A nanobody on a methionine-rich surface of Protein C10

Methionine is the signature residue of this site on Protein C10 from Alexandrium catenella. It recurs along a largely helical surface, with asparagine, glutamine and lysine interspersed. Its side chain is unbranched, flexible and tipped with a polarizable thioether, so it can mould itself against aliphatic and aromatic partners alike. The binder is a nanobody of 123 residues, numbered sequentially along the chain and not by an antibody scheme. All structures and effects described here come from computation, and none has been measured.

Target sequence: MAAAAPPQLTKDQAKECLTTAVALFEKAENKQKLSDIVAECNKVEDPMQQQMLKMTKLIPEASSMLGSELEKYGFTKDSLMMGMMQVNMLSMGDDEMQAQCKRVMSFLSGNFDA

Starting nanobody: QVQLVESGGGLVQAGGSLRLSCTASGRTFSDYNMAWFRQAPGKERDRVSAINADGSFTWYHDSVKGRFTISRDNAKNTVYLQMNSLKPEDTAVYYCAAKLFNPRRLLVGDTYWGQGTQVTVSS

Computed backbone of the complex, before any changes:
């Protein structure tokens, strides 16, 4: 096991992370970067390889966009998945957070309708 | 759809222990993050503990750290809450919750709730 797991988030911290992520991904320049990466990943027909490309190309770029905003919670590019997991767990019982989680996952799946 | 059934609640003296179980039916349990919530009379439902799909990460409310342990057995579609050093303040209905999250498949789902199990801690 790696030395330390990411710090445990509070619900307020998770909500801040979600609000920040949605706002950053809604910016036109960021949407375009994510859209371009998703389009390249979708050119690969094998579903397993397509998914691996999204994990290796899309997630690091999304993490880079979130940059310093997530560093104050102890998250890095390498721990983004753990951060997403915590935020998902903390969204249970909160309708607004659940909608924000779905919005973020929509961006990561290539759905940018706005 | 997933259906959740809690069990293991009851009456216990302060300082005692109980183990709650929550068994899921339906879809693949291993894709669900699981949580325990509790609701005391007249209060909002509060998150007590949570565990991710493969069990590699756990979350605890500060009021239960060191006393409660969440675990899961994916082969039995079951999540557990071991409650030690129980206090009267732990008296509540305890609810199991499940939420689909598989980021490798970019899947996120709605939250499903059990019907609850009563835990009463007498002084």
């Amino acid at each position: 096991m790696a030395a330390a797991a990411p710090p445990q988030l509070t619900k307020d911290q998770a909500k801040e992370c979600l609000t920040t992520a949605v706002a950053l991904f809604e910016k036109a320049e960021n949407k375009q970067k994510l859209s371009d990466i998703v389009a390249e990943c979708n050119k690969v027909e094998d579903p397993m390889q397509q998914q691996m490309l999204k994990m290796t190309k899309l997630i690091p770029e999304a993490s880079s966009m979130l940059g310093s905003e997530l560093e104050k919670y102890g998250f890095t590019k390498d721990s983004l998945m753990m951060g997403m997991m915590q935020v998902n767990m903390l969204s249970m019982g909160d309708d607004e957070m659940q909608a924000q989680c779905k919005r973020v996952m929509s961006f990561l799946s290539g759905n940018f309708d706005a | 759809q997933v259906q959740l059934v809690e069990s293991g609640g009851g009456l216990v003296q302060a300082g005692g222990s109980l183990r709650l179980s929550c068994t899921a039916s339906g879809r693949t349990f291993s894709d669900y993050n699981m949580a325990w919530f509790r609701q005391a009379p007249g209060k909002e439902r509060d998150r007590v503990s949570a565990i991710n799909a493969d069990g590699s990460f756990t979350w605890y409310h500060d009021s239960v750290k060191g006393r409660f342990t969440i675990s899961r057995d994916n082969a039995k579609n079951t999540v557990y809450l071991q409650m030690n050093s129980l206090k009267p303040e732990d008296t509540a209905v305890y609810y199991c919750a499940a939420k689909l999250f598989n980021p490798r498949r970019l899947l996120v789902g709605d939250t499903y709730w059990g019907q609850g199990t009563q835990v009463t801690v007498s002084s």

In the starting model, the binder's Phe57 and Phe101 lie against the target's Met85 and its neighbours, while Ala35 and Phe37 meet target Met92. Binder Asn33 hydrogen-bonds to target Asn88, and binder Asp110 forms a salt bridge with target Lys102. Each variant is made from the working design, the best sequence up to that point, and is compared with it.

If K99A+P103H is made in this binder, predicted binding to the target goes up. Both positions are in CDR3. Lys99 lies against the target's Asn88 and Met92 and hydrogen-bonds to its Gln98, whereas alanine keeps only the Met92 contact. His103 rests on target Met81, as the proline does. Removing a long, charged side chain from beside methionine may be worth a lost hydrogen bond, but neither replacement is tested alone, so neither can take the credit. Both enter the working design.

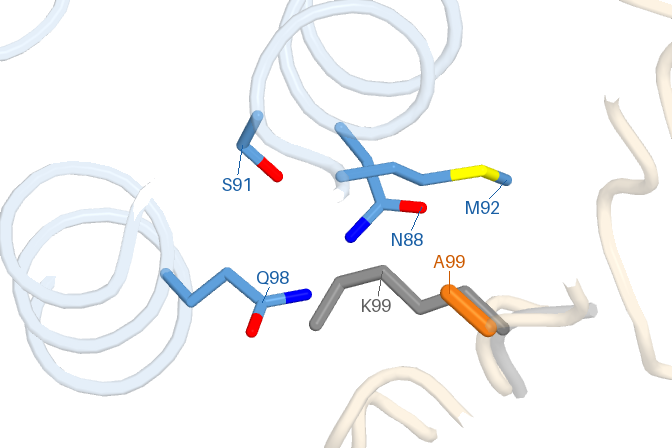
K99A, with the old side chain in gray, the new one in orange, and the target's Asn88, Ser91, Met92 and Gln98 in blue. Each close-up shows one of several predicted models, with close polar atoms joined by dashes; the discussion ignores those that don't recur across predictions.

For T58N, no effect on affinity is expected. This CDR2 position only grazes the target's Gln8, whether it holds threonine or asparagine. Exchanging small polar groups at the margin of an interface often matters little, and the working design keeps Thr58.

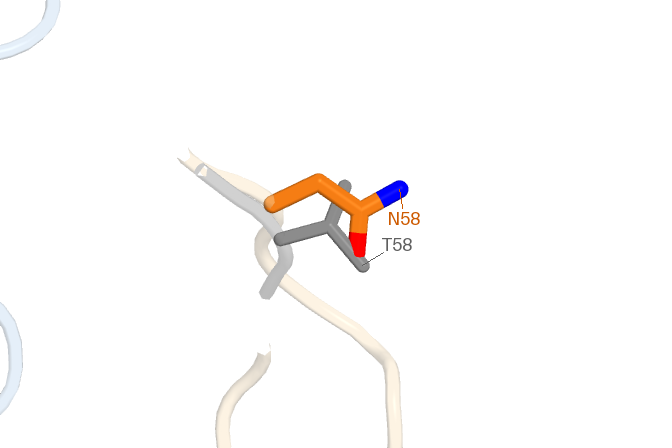
T58N, with no target residue close enough to be drawn.

In the calculations, N52S is predicted to strengthen binding. Serine keeps the contact that this CDR2 asparagine makes with the target's Met85, and the surroundings adjust. Binder Asn33 gains a hydrogen bond to the Met85 backbone and binder Asp54 settles against that residue, while Phe57 leaves it. Binder Trp59 loses its contacts with target Gln8 and Leu9, and binder Arg47 comes near the like-charged Lys11. The smaller side chain plausibly lets the nanobody seat better on the helix, and Ser52 is carried forward.

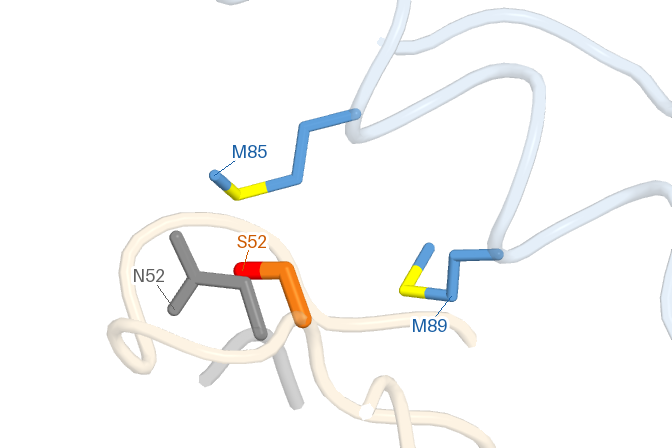
N52S beside the target's Met85 and Met89.

The F57E variant's predicted affinity sinks below that of the working design. The CDR2 phenylalanine spans the target's Pro6, Met82, Gln86 and Met89, whereas glutamate reaches only Met82 and Met85. Binder Asn33 and Asp54 also lose their hold on Met85. A carboxylate is costly to strip of water and finds no charged partner here, which probably makes it a poor substitute for the ring.

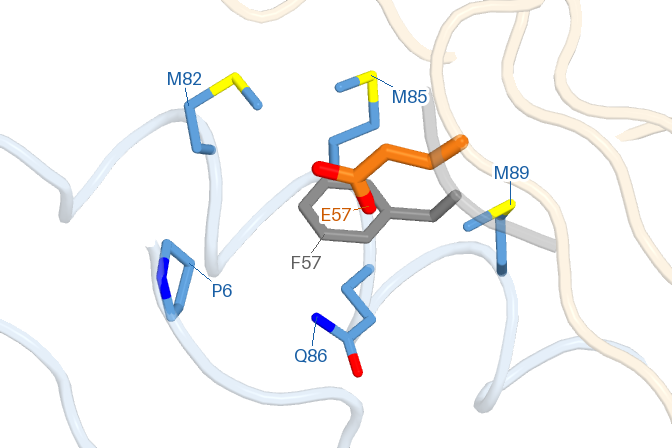
F57E among the target's Pro6, Met82, Met85, Gln86 and Met89.

With F57W+V108H, modelled binding goes down sharply. Tryptophan covers much the same patch as Phe57, exchanging the target's Met82 for Met85. In CDR3, Val108 lies against target Lys102 and Met105, and histidine retains only Met105. The bond from binder Asn33 to the Met85 backbone is lost as well. Either larger ring could disturb the fit, and the pair is set aside with the responsibility undivided.

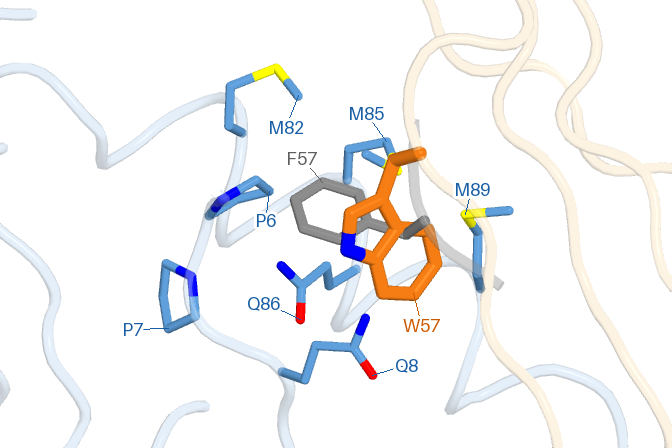
F57W with the target's Pro6, Met82, Met85, Gln86 and Met89.

The expected effect of N33R+D54N on affinity is strongly detrimental. In CDR1, Asn33 hydrogen-bonds to the target's Asn88 and to the backbone of Met85. Arginine bonds to both the side chain and backbone of Asn88 and spreads over Met89 and Met92, but gives up Met85. Asn54 has no lasting contact with the target, and binder Ser52 also leaves Met85. The loosening around this methionine may outweigh arginine's new contacts, although the two replacements cannot be judged separately.

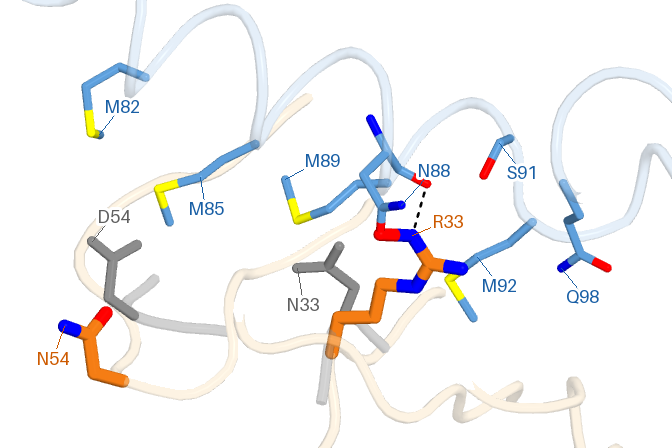
N33R+D54N near the target's Met82, Met85, Asn88, Met89 and Met92.

S52Y is predicted to weaken binding. Tyrosine keeps serine's contact with the target's Met85 and adds Met89, yet binder Asn33 loses its backbone hydrogen bond and Asp54 moves off Met85. Aromatic rings generally suit methionine, but this position seems to lack room for one. Ser52 stays.

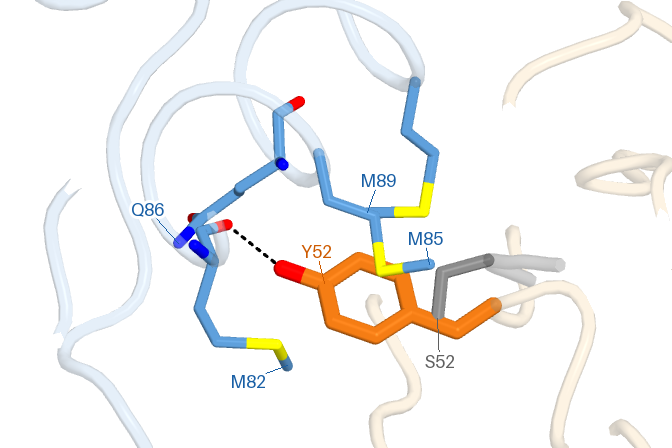
S52Y against the target's Met82, Met85, Gln86 and Met89.

The affinity of the F101Q variant probably falls far below that of the working design. Phe101, in CDR3, sits among the target's Met84, Met85, Asn88 and Met105. Glutamine touches only Asn88, and binder Asn33 loses its hydrogen bonds to both Met85 and Asn88. A flexible, polar amide apparently cannot replace the broad nonpolar face that the methionines gather around.

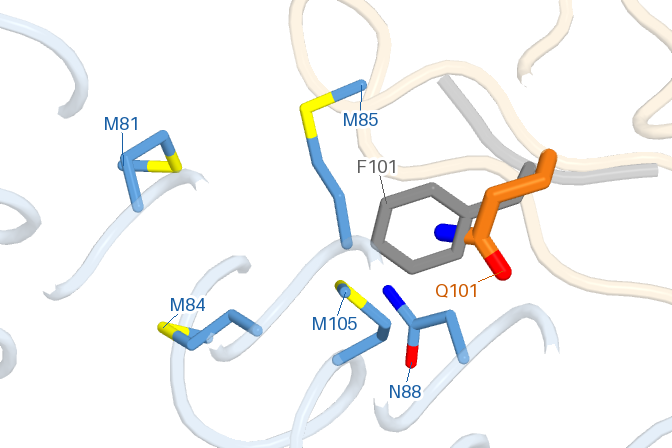
F101Q with the target's Met81, Met84, Met85, Asn88 and Met105.

If F57W+V108K is introduced, computed binding drops steeply. Trp57 meets the target's Gln8, Met85, Gln86 and Met89, leaving Pro6 and Met82. Lys108 makes no stable contact where valine touches Lys102 and Met105, and binder Phe101 also loses Met105. Repulsion from target Lys102 is a reasonable suspicion. However, tryptophan again arrives with a change at 108, so its own effect remains unknown.

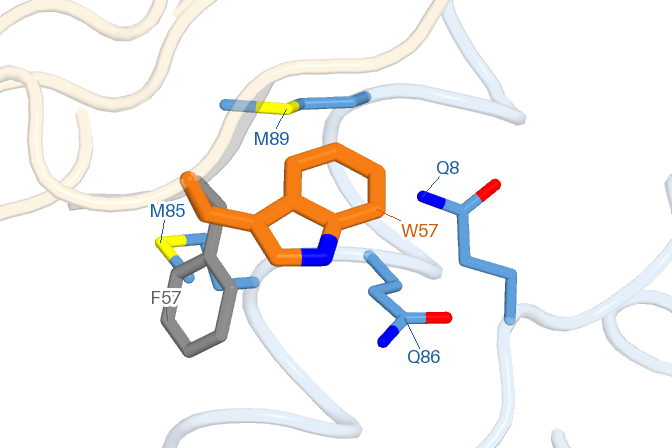
F57W with the target's Gln8, Met85, Gln86 and Met89, the old binder laid onto the new pose.

For L106V, the predicted effect on affinity is beneficial. The CDR3 leucine rests on the target's Met105, Leu108 and Ser109, and valine keeps all of these while adding Met81. Binder His103 gains contact with Met85, although the backbone of binder Arg104 loses a hydrogen bond to target Gln51. A side chain that branches close to the backbone may help the loop settle against the methionines. Val106 joins the working design.

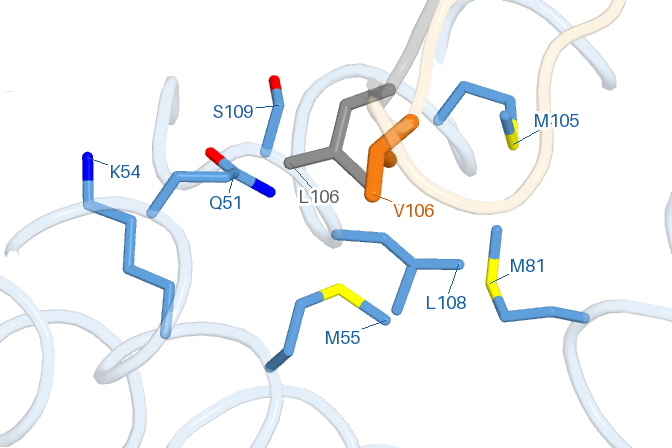
L106V among the target's Gln51, Met55, Met81, Met105, Leu108 and Ser109.

A50V is predicted to weaken binding greatly. Both alanine and valine at this CDR2 position touch the target's Met89, so the added carbon finds no new partner. Meanwhile binder Asn33 and Asp54 lose Met85, and binder Phe37 loses Gly93. The space is probably already filled by a methyl group, and valine may prop the surfaces apart.

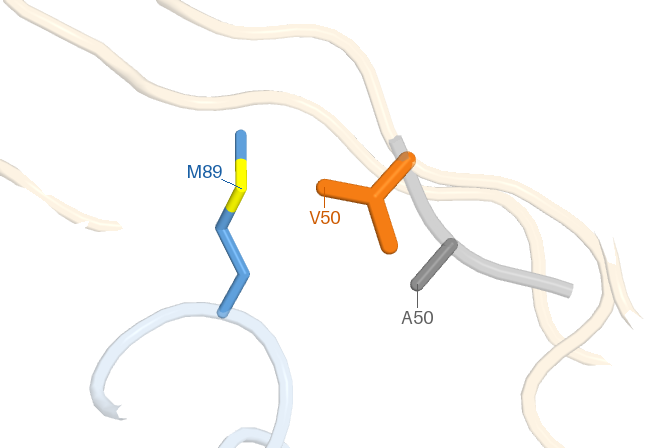
A50V beside the target's Met89.

The A35P variant's modelled affinity lies far below that of the working design. Proline touches the target's Met92 just as alanine does, but nearby Asn33 loses its hydrogen bonds to target Met85 and Asn88, and binder Phe37 leaves Gly93. Proline restricts the backbone and lacks an amide hydrogen, so it may distort the strand that presents these binder residues.

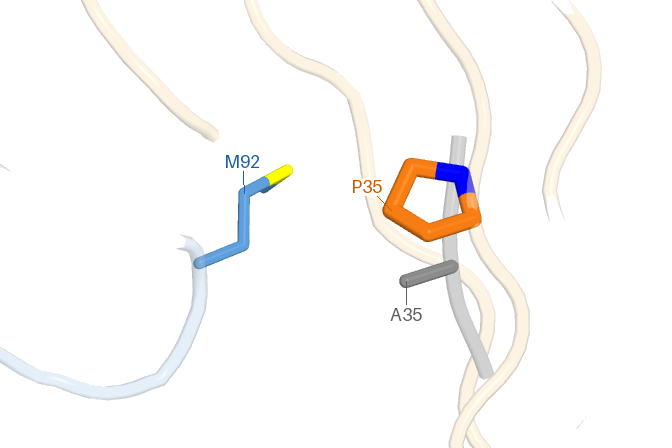
A35P beside the target's Met92.

With V108W, predicted binding goes down by a wide margin. Tryptophan keeps the target's Met105 and reaches Val87, Asn88 and Cys101, but drops Lys102. At the same time binder Phe101 loses Met105, and Asp54 and His103 lose Met85. The large ring seems to win its contacts at the expense of its neighbours. Since this replacement stands alone, it gives direct evidence for keeping the compact Val108.

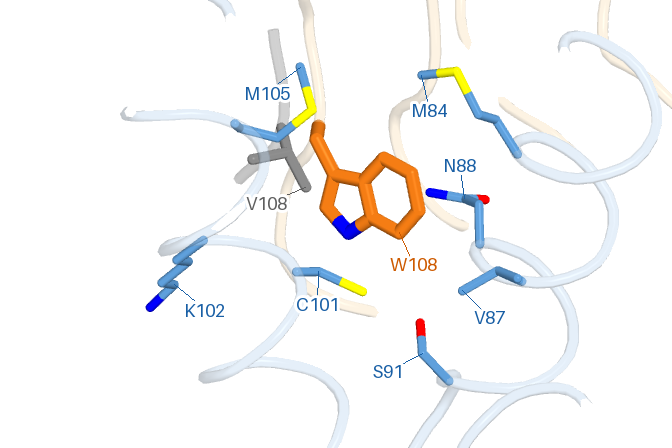
V108W among the target's Val87, Asn88, Cys101, Lys102 and Met105.

No effect on affinity is expected from V106I. Isoleucine preserves valine's contacts with the target's Met81, Met105, Leu108 and Ser109 and extends to Met55 and Ile59, without a clear reward. Both residues branch at the beta carbon, unlike leucine, which suggests that shape matters more here than size. Val106 is retained.

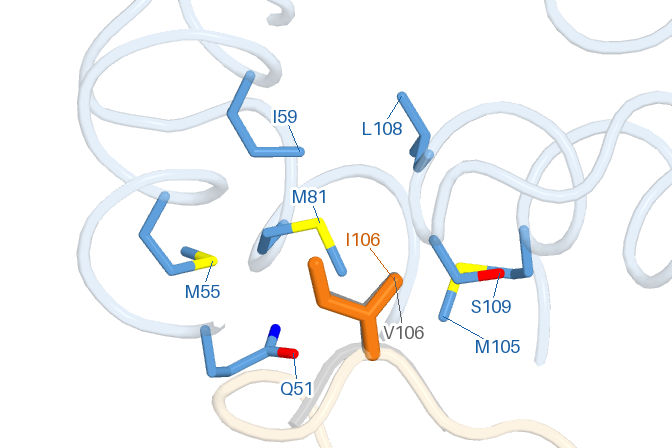
V106I with the target's Met55, Ile59, Met81, Met105, Leu108 and Ser109.

The calculations predict that N33G severely weakens binding. Without the asparagine side chain, the hydrogen bonds to the target's Asn88 and Met85 backbone vanish, along with the packing on Met89. Glycine merely brushes Met92. Binder Trp59 and Tyr60 regain contacts around target Gln8, but these do not compensate. Taken with the arginine variant, this suggests that a short amide has the right reach to fasten CDR1 to the helix.

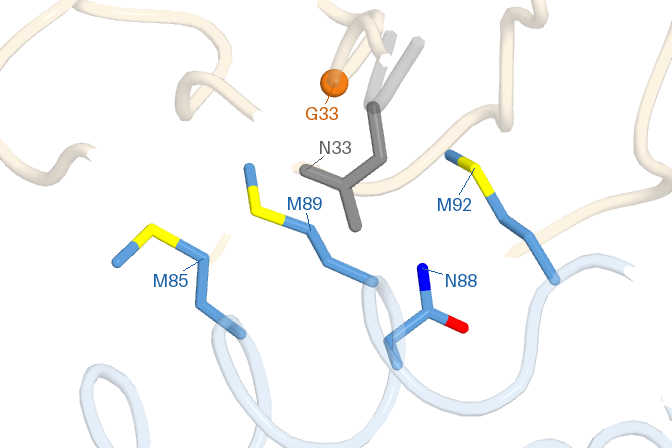
N33G with the target's Met85, Asn88, Met89 and Met92.

The affinity of the A98L variant probably sinks far below that of the working design. At the base of CDR3, alanine and leucine both make only glancing contact with the target's Met92, and the one loss is between binder Val106 and target Met81. The contacts do not explain so large an effect, though crowding within the nanobody is a possibility.

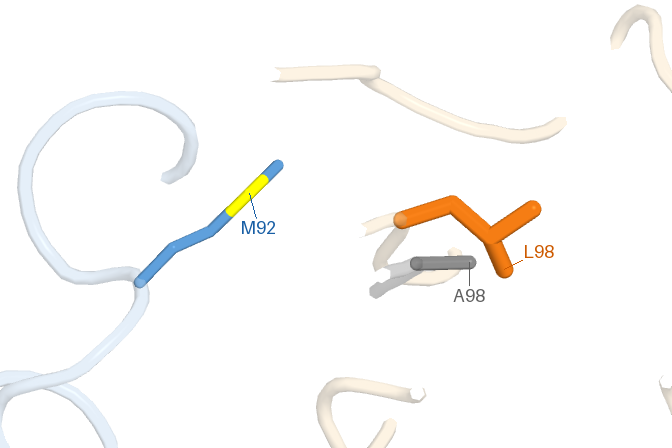
A98L near the target's Met92.

If S52T is made, predicted binding stays about where it is. Threonine keeps the target's Met85 and adds Met89. Binder Asp54 loses Met85, but the hydrogen bond from Asn33 to its backbone survives. Position 52 thus appears to suit a small hydroxyl-bearing residue better than asparagine or tyrosine. The working design keeps serine.

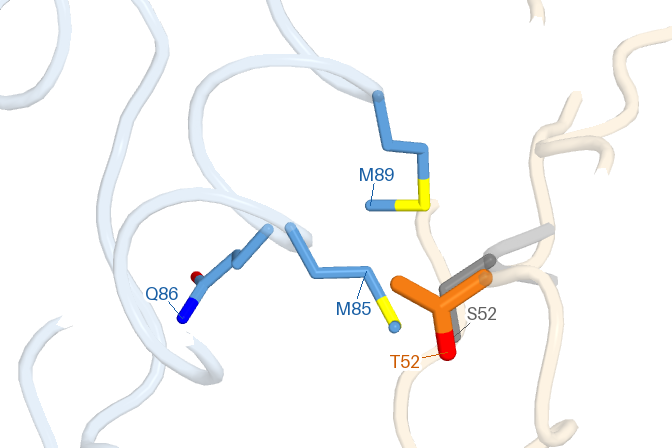
S52T with the target's Met85, Gln86 and Met89.

The expected effect of F101Y on affinity is highly detrimental. Tyrosine retains the target's Met85, Asn88 and Met105 but loses Met84, while binder Asn33 and Asp54 again part from Met85. The added hydroxyl gains no hydrogen bond to the target and may displace the ring. Together with the glutamine variant, this points to a pocket that prefers an entirely nonpolar side chain.

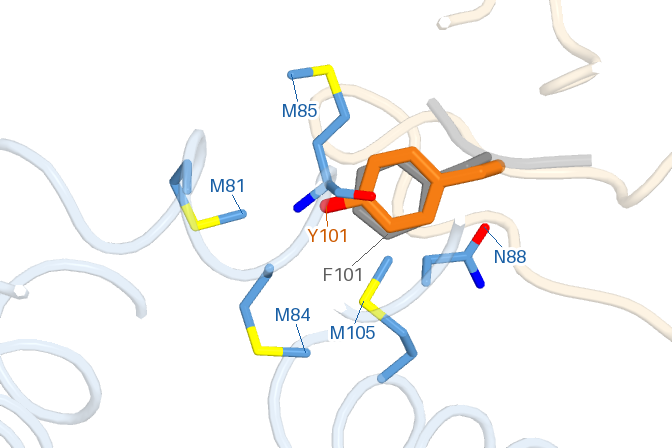
F101Y among the target's Met81, Met84, Met85, Asn88 and Met105.

L107V is predicted to leave binding essentially unchanged. Either side chain only skims the target's Met105, and the loss of contact between binder His103 and target Met85 carries no evident cost. This CDR3 position seems peripheral, and Leu107 remains.

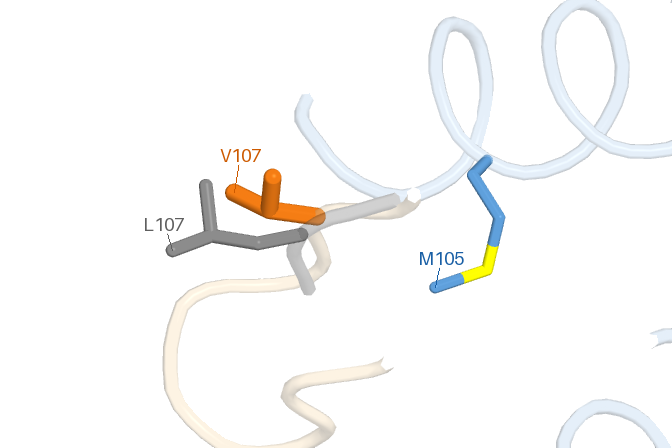
L107V near the target's Met105.

The best design overall carries N52S+K99A+P103H+L106V. It is predicted to bind far better than the starting nanobody, and its interface is modelled with confidence.

Final nanobody: QVQLVESGGGLVQAGGSLRLSCTASGRTFSDYNMAWFRQAPGKERDRVSAISADGSFTWYHDSVKGRFTISRDNAKNTVYLQMNSLKPEDTAVYYCAAALFNHRRVLVGDTYWGQGTQVTVSS

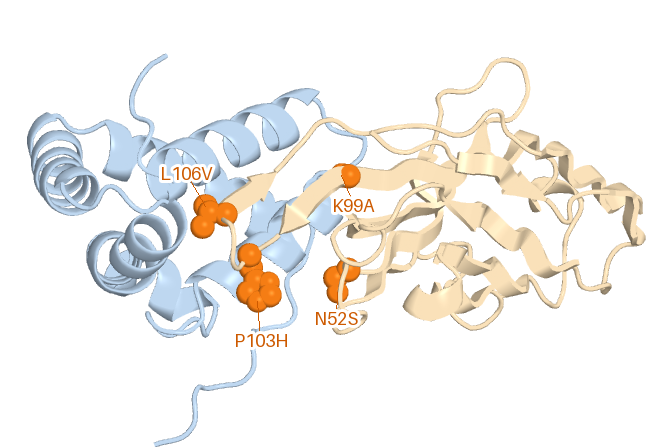
The whole final complex, with the target in pale blue, the binder in pale orange and the side chains that differ from the start as orange spheres.

The predictions favor a binder that fits closely over this target's methionines, with nonpolar rings at selected positions and compact side chains between them. Phenylalanine is preferred at 101, among the target's Met84, Met85 and Met105, and is also the best residue tried at 57, against Pro6, Met82 and Met89. Alanine suits positions 35 and 50, facing Met92 and Met89, and is favored at 98. Position 52 takes serine or threonine, 106 valine or isoleucine, and 108 valine. Ala99 and His103 are supported only as a pair.

The main polar anchor appears to be binder Asn33, bonded to the target's Asn88 and Met85 backbone, and the latter bond is missing from most variants predicted to be weaker. The final model also holds the Asp110 salt bridge to target Lys102, a hydrogen bond from Thr111 to target Gln98, and bonds from framework Arg47 to the target's Leu90 and Met92 backbone, though none of these binder residues is varied. The predictions argue against added bulk at 50, 98 and 108, a large ring at 52, polar groups at 101, negative charge at 57, proline at 35 and removal of the amide at 33. On this surface, a new contact seems to be worth little if it unseats the neighbouring ones.